Biochemist: The site on this para-aminobenzoate/anthranilate synthase glutamine amidotransferase from Bacillota mixes aromatic and aliphatic side chains with serine, threonine, asparagine and aspartate. How does a small binder cover the greasy parts without stranding the polar ones?

The target sequence: MILMIDNYDSFTYNVVTYLNILKEKVVVKKNDEIKIDEIIKLNPEAIVISPGPKTPEESKISLEILKELQGKYPILGICLGHQVFAVSRGVEVVEGKRPMHGKMSEITHDGQGVFKNIPNPVTVMRYHSLVAKEDLFVDDKYNGMKITSRTSDGVIMGFRDKDMKIETVQFHPESVGTDFGLKMIENFLAEVRNDKN

The starting minibinder, our baseline: GIEELVKSIDPNADEETIEKEVEKLLEKYKNSSDKVIEEVVRAFIKHFKDSERPYPVHGLVGVFLYENGRMHFLKLYEEQ

Computed backbone of the complex, before any changes:
Amino acid sequence: MILMIDNYDSFTYNVVTYLNILKEKVVVKKNDEIKIDEIIKLNPEAIVISPGPKTPEESKISLEILKELQGKYPILGICLGHQVFAVSRGVEVVEGKRPMHGKMSEITHDGQGVFKNIPNPVTVMRYHSLVAKEDLFVDDKYNGMKITSRTSDGVIMGFRDKDMKIETVQFHPESVGTDFGLKMIENFLAEVRNDKN
Amino acid sequence: GIEELVKSIDPNADEETIEKEVEKLLEKYKNSSDKVIEEVVRAFIKHFKDSERPYPVHGLVGVFLYENGRMHFLKLYEEQ
Repeated sequence: MILMIDNYDSFTYNVVTYLNILKEKVVVKKNDEIKIDEIIKLNPEAIVISPGPKTPEESKISLEILKELQGKYPILGICLGHQVFAVSRGVEVVEGKRPMHGKMSEITHDGQGVFKNIPNPVTVMRYHSLVAKEDLFVDDKYNGMKITSRTSDGVIMGFRDKDMKIETVQFHPESVGTDFGLKMIENFLAEVRNDKN
Repeated sequence: GIEELVKSIDPNADEETIEKEVEKLLEKYKNSSDKVIEEVVRAFIKHFKDSERPYPVHGLVGVFLYENGRMHFLKLYEEQ
């Protein structure tokens, strides 16, 4: 069963739909409806952190999960969830050069994890004004955190920590405007189960 | 109409009852025009908007759209 944390965003429905298409059972909790001890008792196979309208610092249980449960459960972070992961690892999240509200971009990516067998470049849908600040670029040798994708003008669009089974994307794979979004979510689920085979 | 049929589904019924009623209603519109499918999806969004999650309803609608080659109607959830 997959635990979906809803940060009070309508995109949560699209994420749940994609997980259901992939034959996953989903338990949805709003970011103020569940605590860390309850998540541990629930013992999900993975946790998915939804998009949301607020800052990563205001994300309640989503921030606590990324601070306390990294390495205990596989995590997929989408949009706000990408920013929460960044903050949890000491990467600043700041206003980007241009807010993106329902705009598509082409991204390049590393062809691994969620991007396995995804065309490069690929078109994705964006709904965000905040970005991870590259000036504090995280060396994955120190933290295990890798930048996995960028726009042509250098905006960070994804992170991965392979050892902790964490994947995040700044864009919306669950949007109809993102090419191959269902495949990206399927790729995450394959990573969840890879070490258990 | 469509809105009244969707409204007849009791959101407080047990999950199995809701699932059966939703599946029955979706099957009725399986081969409908895009205009009718849009109206059906909007009615489900409106009627189950404030329900507790996870409800199988939105998952059933999404799977129905996928199986019928109409995933583009998921954009209606993006408009919320």

Structural biologist: It approaches with its fourth and fifth helices, against a mostly helical surface. Nothing here is measured; all structures and effects on binding are model predictions.

Biochemist: Binder Tyr66 rests against the target's Ile21 and Leu182, and binder Leu74 against Thr17 and Tyr18. Does alanine in place of Tyr66, with serine in place of Leu74, do anything to binding?

Structural biologist: Yes, it greatly weakens predicted binding, and no reliable complex emerges. Both mutations shorten a packing side chain, probably leaving nonpolar target surface uncovered.

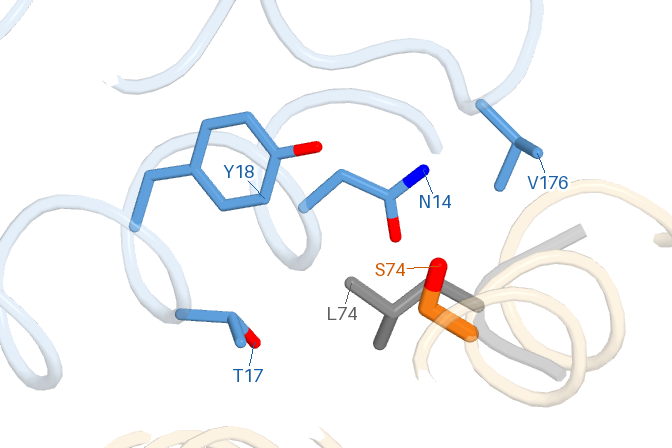
Serine in place of binder Leu74 near target Asn14, Thr17, Tyr18 and Val176, with the old side chain gray, the new one orange and target residues blue. The close-ups each come from a single predicted structure, whose polar contacts are dashed; only those that persist from model to model count as bonds in the text.

Biochemist: Binder His58 lies against the target's Tyr13. Can I order valine in place of His58, plus leucine in place of Tyr66, without worrying about losing binding?

Structural biologist: No, binding likely drops, and the binder's placement becomes uncertain. Both replacements are hydrophobic, so greasiness alone seems insufficient. Either may lack the reach of the ring it replaces.

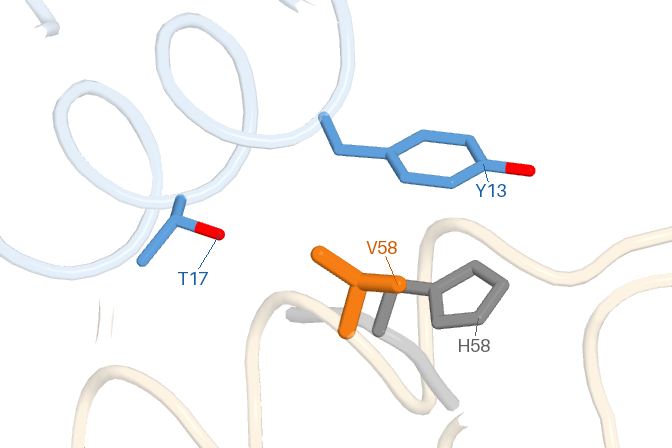
Valine in place of binder His58, near target Tyr13 and Thr17.

Biochemist: Binder Glu78 touches the target's Phe11 and Ser175, and hydrogen-bonds to Asn14, Ser175 and the Val176 backbone. Binder Arg53 has no lasting contact. What would you expect from tyrosine in place of Glu78 and histidine in place of Arg53?

Structural biologist: Expect much weaker binding, with no dependable bound arrangement. A bulky phenol probably cannot reproduce the carboxylate's hydrogen bonds, though the histidine may contribute too.

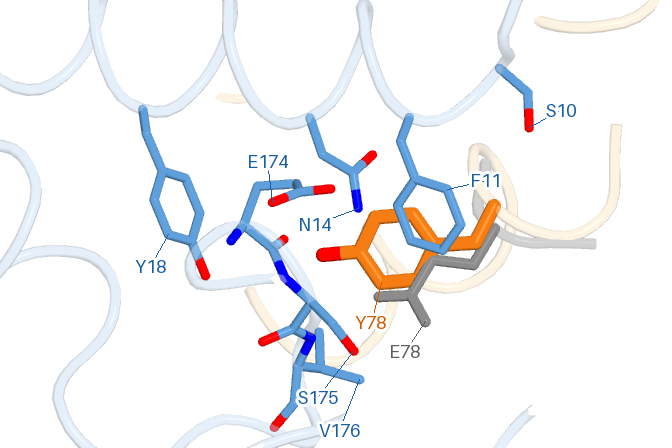
Tyrosine in place of binder Glu78, overlaid on the baseline pose, with target Phe11, Asn14, Ser175 and Val176.

Biochemist: So if I introduce tyrosine in place of Glu78 with glutamine in place of Tyr66, the ring over target Ile21 and Leu182, does binding go down?

Structural biologist: Yes, it is predicted to drop sharply, and the model cannot place the variant convincingly. This puts an amide on a greasy patch and a ring in a polar niche, either of which could be costly.

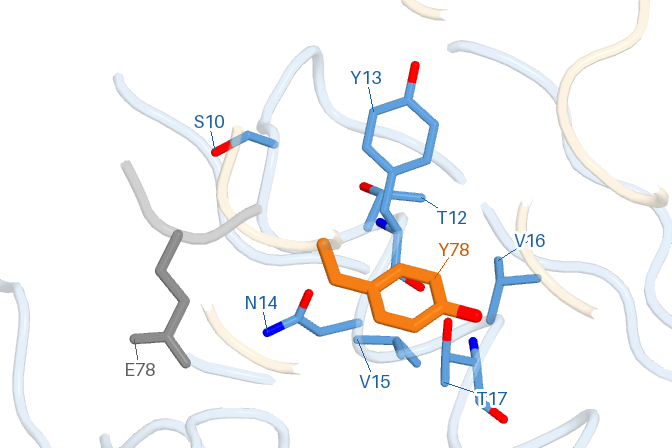
Tyrosine in place of binder Glu78, overlaid on the baseline pose, with target Ser10, Tyr13, Asn14 and Thr17.

Biochemist: Does lysine in place of the hydrogen-bonding Glu78, with glycine in place of the uninvolved Arg53, make the association less stable?

Structural biologist: Yes, far less stable in the prediction, with no clear docking. Lysine cannot accept hydrogen bonds as glutamate does, and glycine may loosen the binder's helix.

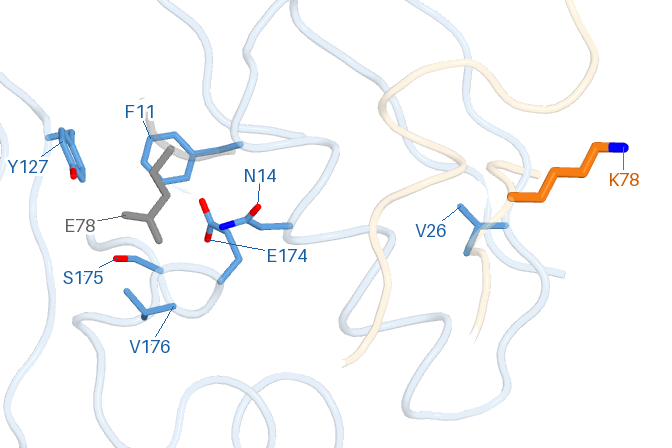
Lysine in place of binder Glu78, overlaid on the baseline pose, with target Phe11, Asn14, Glu174 and Ser175.

Biochemist: Binder Leu74 covers target Thr17 and Tyr18, while Lys75 only grazes target Val176. Would lysine in place of Leu74 and valine in place of Lys75 compromise the hold?

Structural biologist: Yes, likely severely, and no trustworthy complex forms in the model. Burying a charge where leucine sits is probably expensive, and valine is also a poorer helix former than lysine.

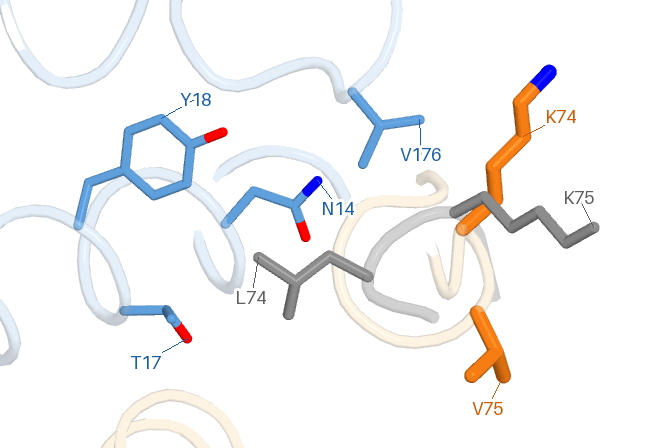
Lysine and valine in place of binder Leu74 and Lys75, overlaid on the baseline pose, with target Asn14, Thr17, Tyr18 and Val176.

Biochemist: Does glutamate in place of His58, beside target Tyr13, do anything when paired with phenylalanine in place of Tyr66, beside target Ile21 and Leu182?

Structural biologist: Yes, predicted binding weakens greatly, and the pose is unresolved. Phenylalanine keeps the ring, so I suspect the carboxylate against Tyr13, but the missing hydroxyl could also matter.

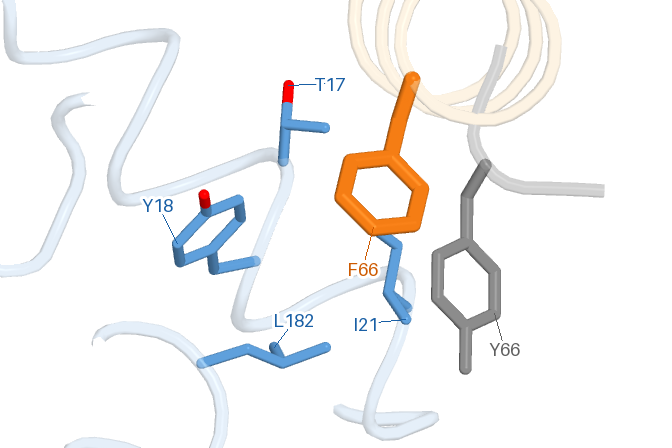
Phenylalanine in place of binder Tyr66, near target Thr17, Tyr18, Ile21 and Leu182.

Biochemist: Can I safely order methionine in place of His58, again at target Tyr13, with lysine in place of Arg70, which has no persistent target contact?

Structural biologist: Yes, predicted binding improves greatly, and this variant becomes the baseline. Met58 still lies against Tyr13, Lys70 stays out of the interface, and binder Tyr77 now also touches target Asn14. A long, flexible thioether may fit the aromatic ring better than histidine, valine or glutamate, although no variant separates it from the lysine.

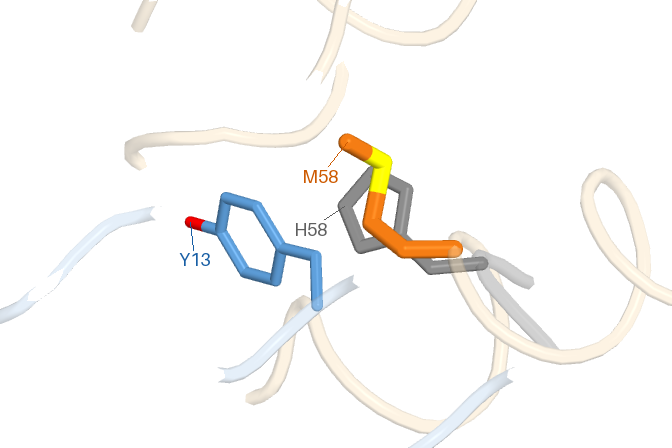
Methionine in place of binder His58, with target Tyr13.

Biochemist: In this baseline, binder Tyr55 hydrogen-bonds to target Asp6 and nestles against Asp6, Thr12, Tyr13, Val16 and Val28. Binder Gly59 skims Val16, Thr17 and Asn20. What would you expect from methionine in place of Tyr55 and glutamate in place of Gly59?

Structural biologist: Much weaker binding, most likely, with no credible placement. Methionine cannot supply the hydroxyl for Asp6, and glutamate may crowd a spot where glycine lets the helices approach closely.

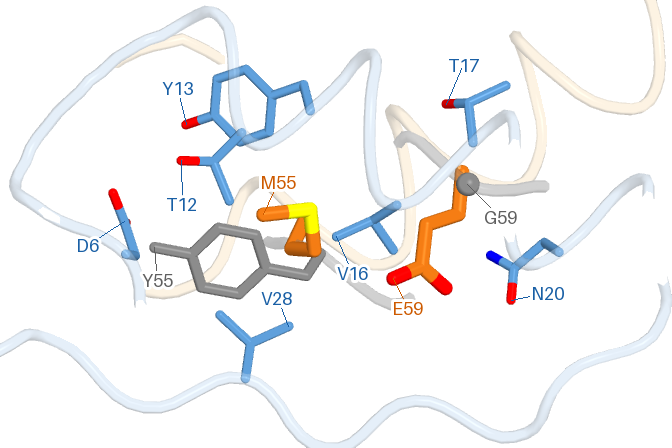
Methionine and glutamate in place of binder Tyr55 and Gly59, with target Asp6, Tyr13, Val16, Asn20 and Val28.

Biochemist: Binder Val63 meets target Asn20 and Ile21. Binder Tyr77 leans on Tyr13 and Asn14, with a backbone-mediated hydrogen bond to Ser10. If I introduce threonine in place of Val63 and glutamine in place of Tyr77, does binding go down?

Structural biologist: Yes, predicted binding falls steeply. Thr63 only brushes Asn20 and Ile21, and Gln77 keeps just Tyr13. Binder Met58 gains a backbone-mediated hydrogen bond to target Thr17, but that apparently cannot repay the lost packing.

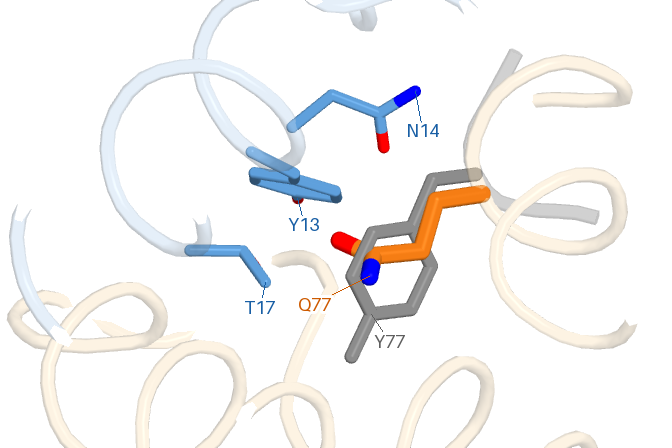
Glutamine in place of binder Tyr77, near target Tyr13, Asn14 and Thr17.

Biochemist: Glu78 now touches target Phe11 and hydrogen-bonds to Ser175 and the Val176 backbone, while binder Gln80 grazes Ser10. Does leucine in place of Glu78, with lysine in place of Gln80, destabilize the association?

Structural biologist: Yes, the modelled association is far less stable and has no settled geometry. Leucine might suit Phe11, but would leave the surrounding polar groups without a partner.

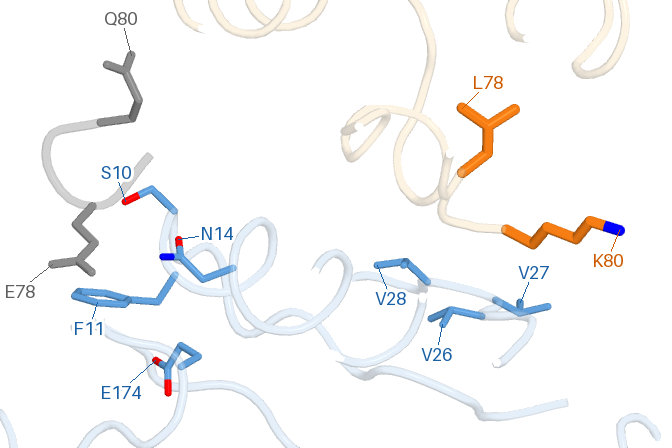
Leucine and lysine in place of binder Glu78 and Gln80, overlaid on the baseline pose, with target Ser10, Phe11, Asn14 and Glu174.

Biochemist: Would tyrosine in place of that same Glu78 compromise this baseline's hold, alongside valine in place of His72, which just reaches target Val176?

Structural biologist: Yes, probably badly, and again no firm pose appears. Tyrosine at 78 fares poorly with each companion mutation, which points toward the ring without isolating it.

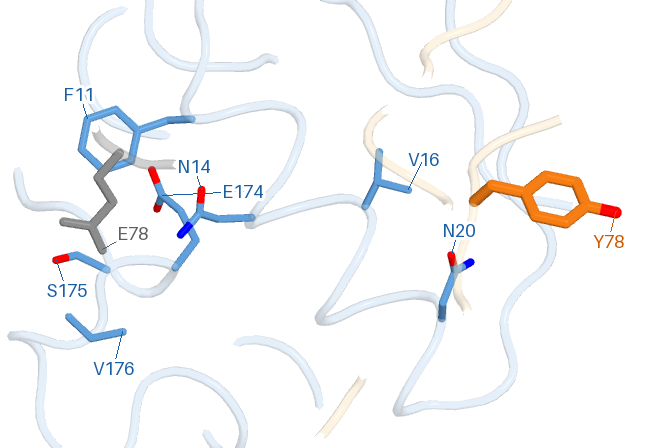
Tyrosine in place of binder Glu78, overlaid on the baseline pose, with target Phe11, Asn14, Ser175 and Val176.

Biochemist: Binder Pro54 sits against target Tyr13. Does alanine in place of Pro54, with glutamine in place of Glu78 by target Phe11 and Ser175, do anything to binding?

Structural biologist: Yes, it strengthens predicted binding, and both mutations join the baseline. Ala54 keeps Tyr13. Gln78 stays on Phe11 but switches its hydrogen bonds to Ser10 and Asn14. Binder Leu74 trades target Tyr18 for Asn14 and Val176, while binder Tyr55 loses Val16 and binder Met71 loses Ile21.

Glutamine keeps glutamate's length, can both donate and accept, and removes a negative charge near target Glu174. That may explain the gain, but alanine could also help by favoring the helix.

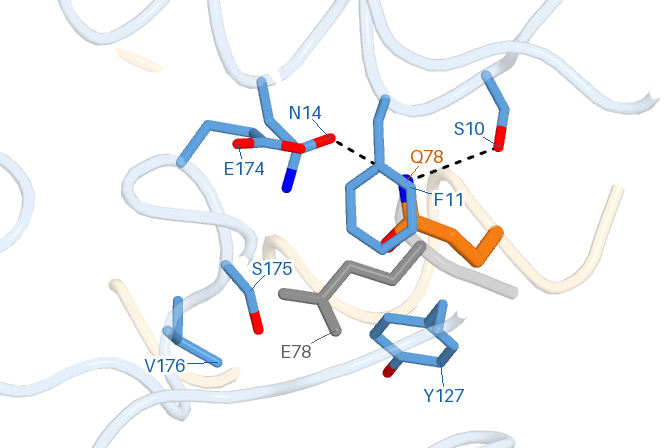
Glutamine in place of binder Glu78, with target Ser10, Phe11, Asn14, Glu174 and Ser175.

Biochemist: Tyr55 still bonds to target Asp6 amid Thr12, Tyr13 and Val28, and binder Gly62 lightly touches Thr17. Can I order lysine in place of both Tyr55 and Gly62 without losing binding?

Structural biologist: No, binding likely drops a long way, and the docking is unreliable. Lysine could in principle pair with Asp6, but probably cannot fill the ring's space, and Lys62 may be too large for its gap.

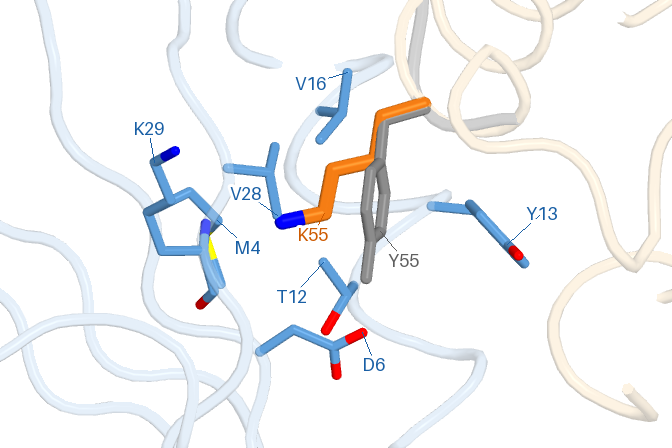
Lysine in place of binder Tyr55, overlaid on the baseline pose, with target Asp6, Thr12, Tyr13 and Val28.

Biochemist: Binder Met71 rests on target Tyr18, and Gly59 still skims Val16, Thr17 and Asn20. What would you expect from arginine in place of Met71 and histidine in place of Gly59?

Structural biologist: Expect far weaker binding, without a well-defined complex. Histidine may push the helices apart, as glutamate may at that position, and arginine brings charge to a largely nonpolar contact.

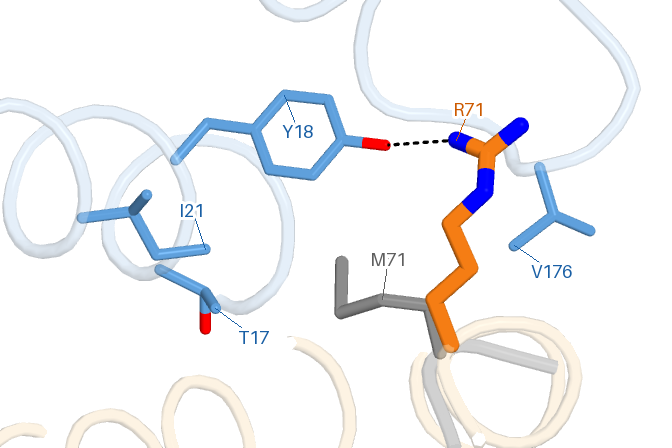
Arginine in place of binder Met71, near target Thr17, Tyr18, Ile21 and Val176.

Biochemist: If I introduce tryptophan in place of Tyr55, the partner of target Asp6, and leucine in place of Val63, against target Asn20 and Ile21, does binding go down?

Structural biologist: Yes, it drops markedly in the prediction. Trp55 keeps the surrounding contacts and adds Val16, but loses the Asp6 hydrogen bond, while Leu63 touches only Ile21. Binder Met71 regains Ile21, yet Tyr66 leaves target Leu182 and Gln78 loses its bond to Ser10. The extra bulk seems to shift the whole fit.

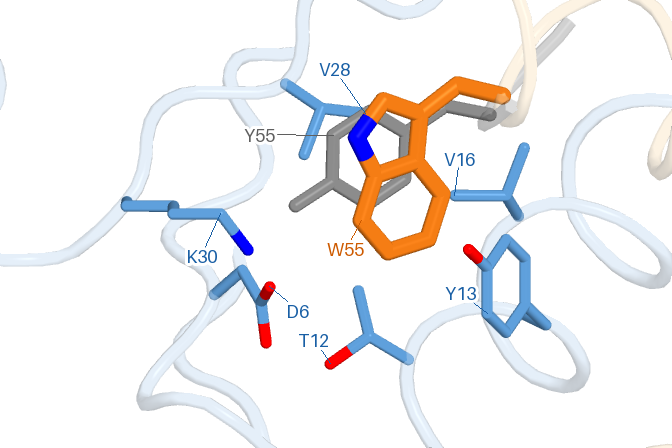
Tryptophan in place of binder Tyr55, with target Asp6, Thr12, Tyr13, Val16 and Val28.

Biochemist: Which design comes out best overall?

Structural biologist: The baseline carrying Ala54, Met58, Lys70 and Gln78. It is predicted to bind far better than the start, with a confidently modelled interface.

Its sequence: GIEELVKSIDPNADEETIEKEVEKLLEKYKNSSDKVIEEVVRAFIKHFKDSERAYPVMGLVGVFLYENGKMHFLKLYQEQ

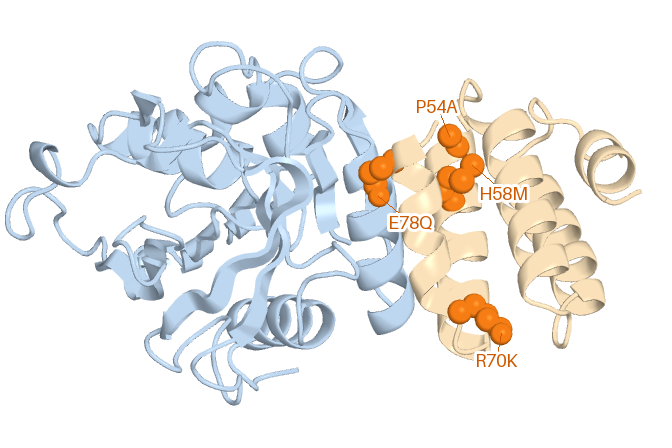
The whole final complex, with the target pale blue, the binder pale orange and side chains that differ from the start as orange spheres.

Biochemist: So what does this target want from a binder?

Structural biologist: The predictions favor surrounding target Tyr13 with binder Ala54, Tyr55, flexible Met58 and aromatic Tyr77, with Tyr55 also hydrogen-bonding to target Asp6. They favor nonpolar cover from binder Val63 and Tyr66 over target Ile21, Met71 over Tyr18, and Leu74 over Thr17 and Val176. At binder position 78, they favor a neutral amide that bonds to target Ser10 and Asn14.

They argue against shrinking or charging those packing residues, adding bulk at 55 and 63, giving side chains to Gly59 and Gly62, or putting tyrosine, leucine or lysine at 78. Since the mutations come in pairs, each preference for a single position remains an inference.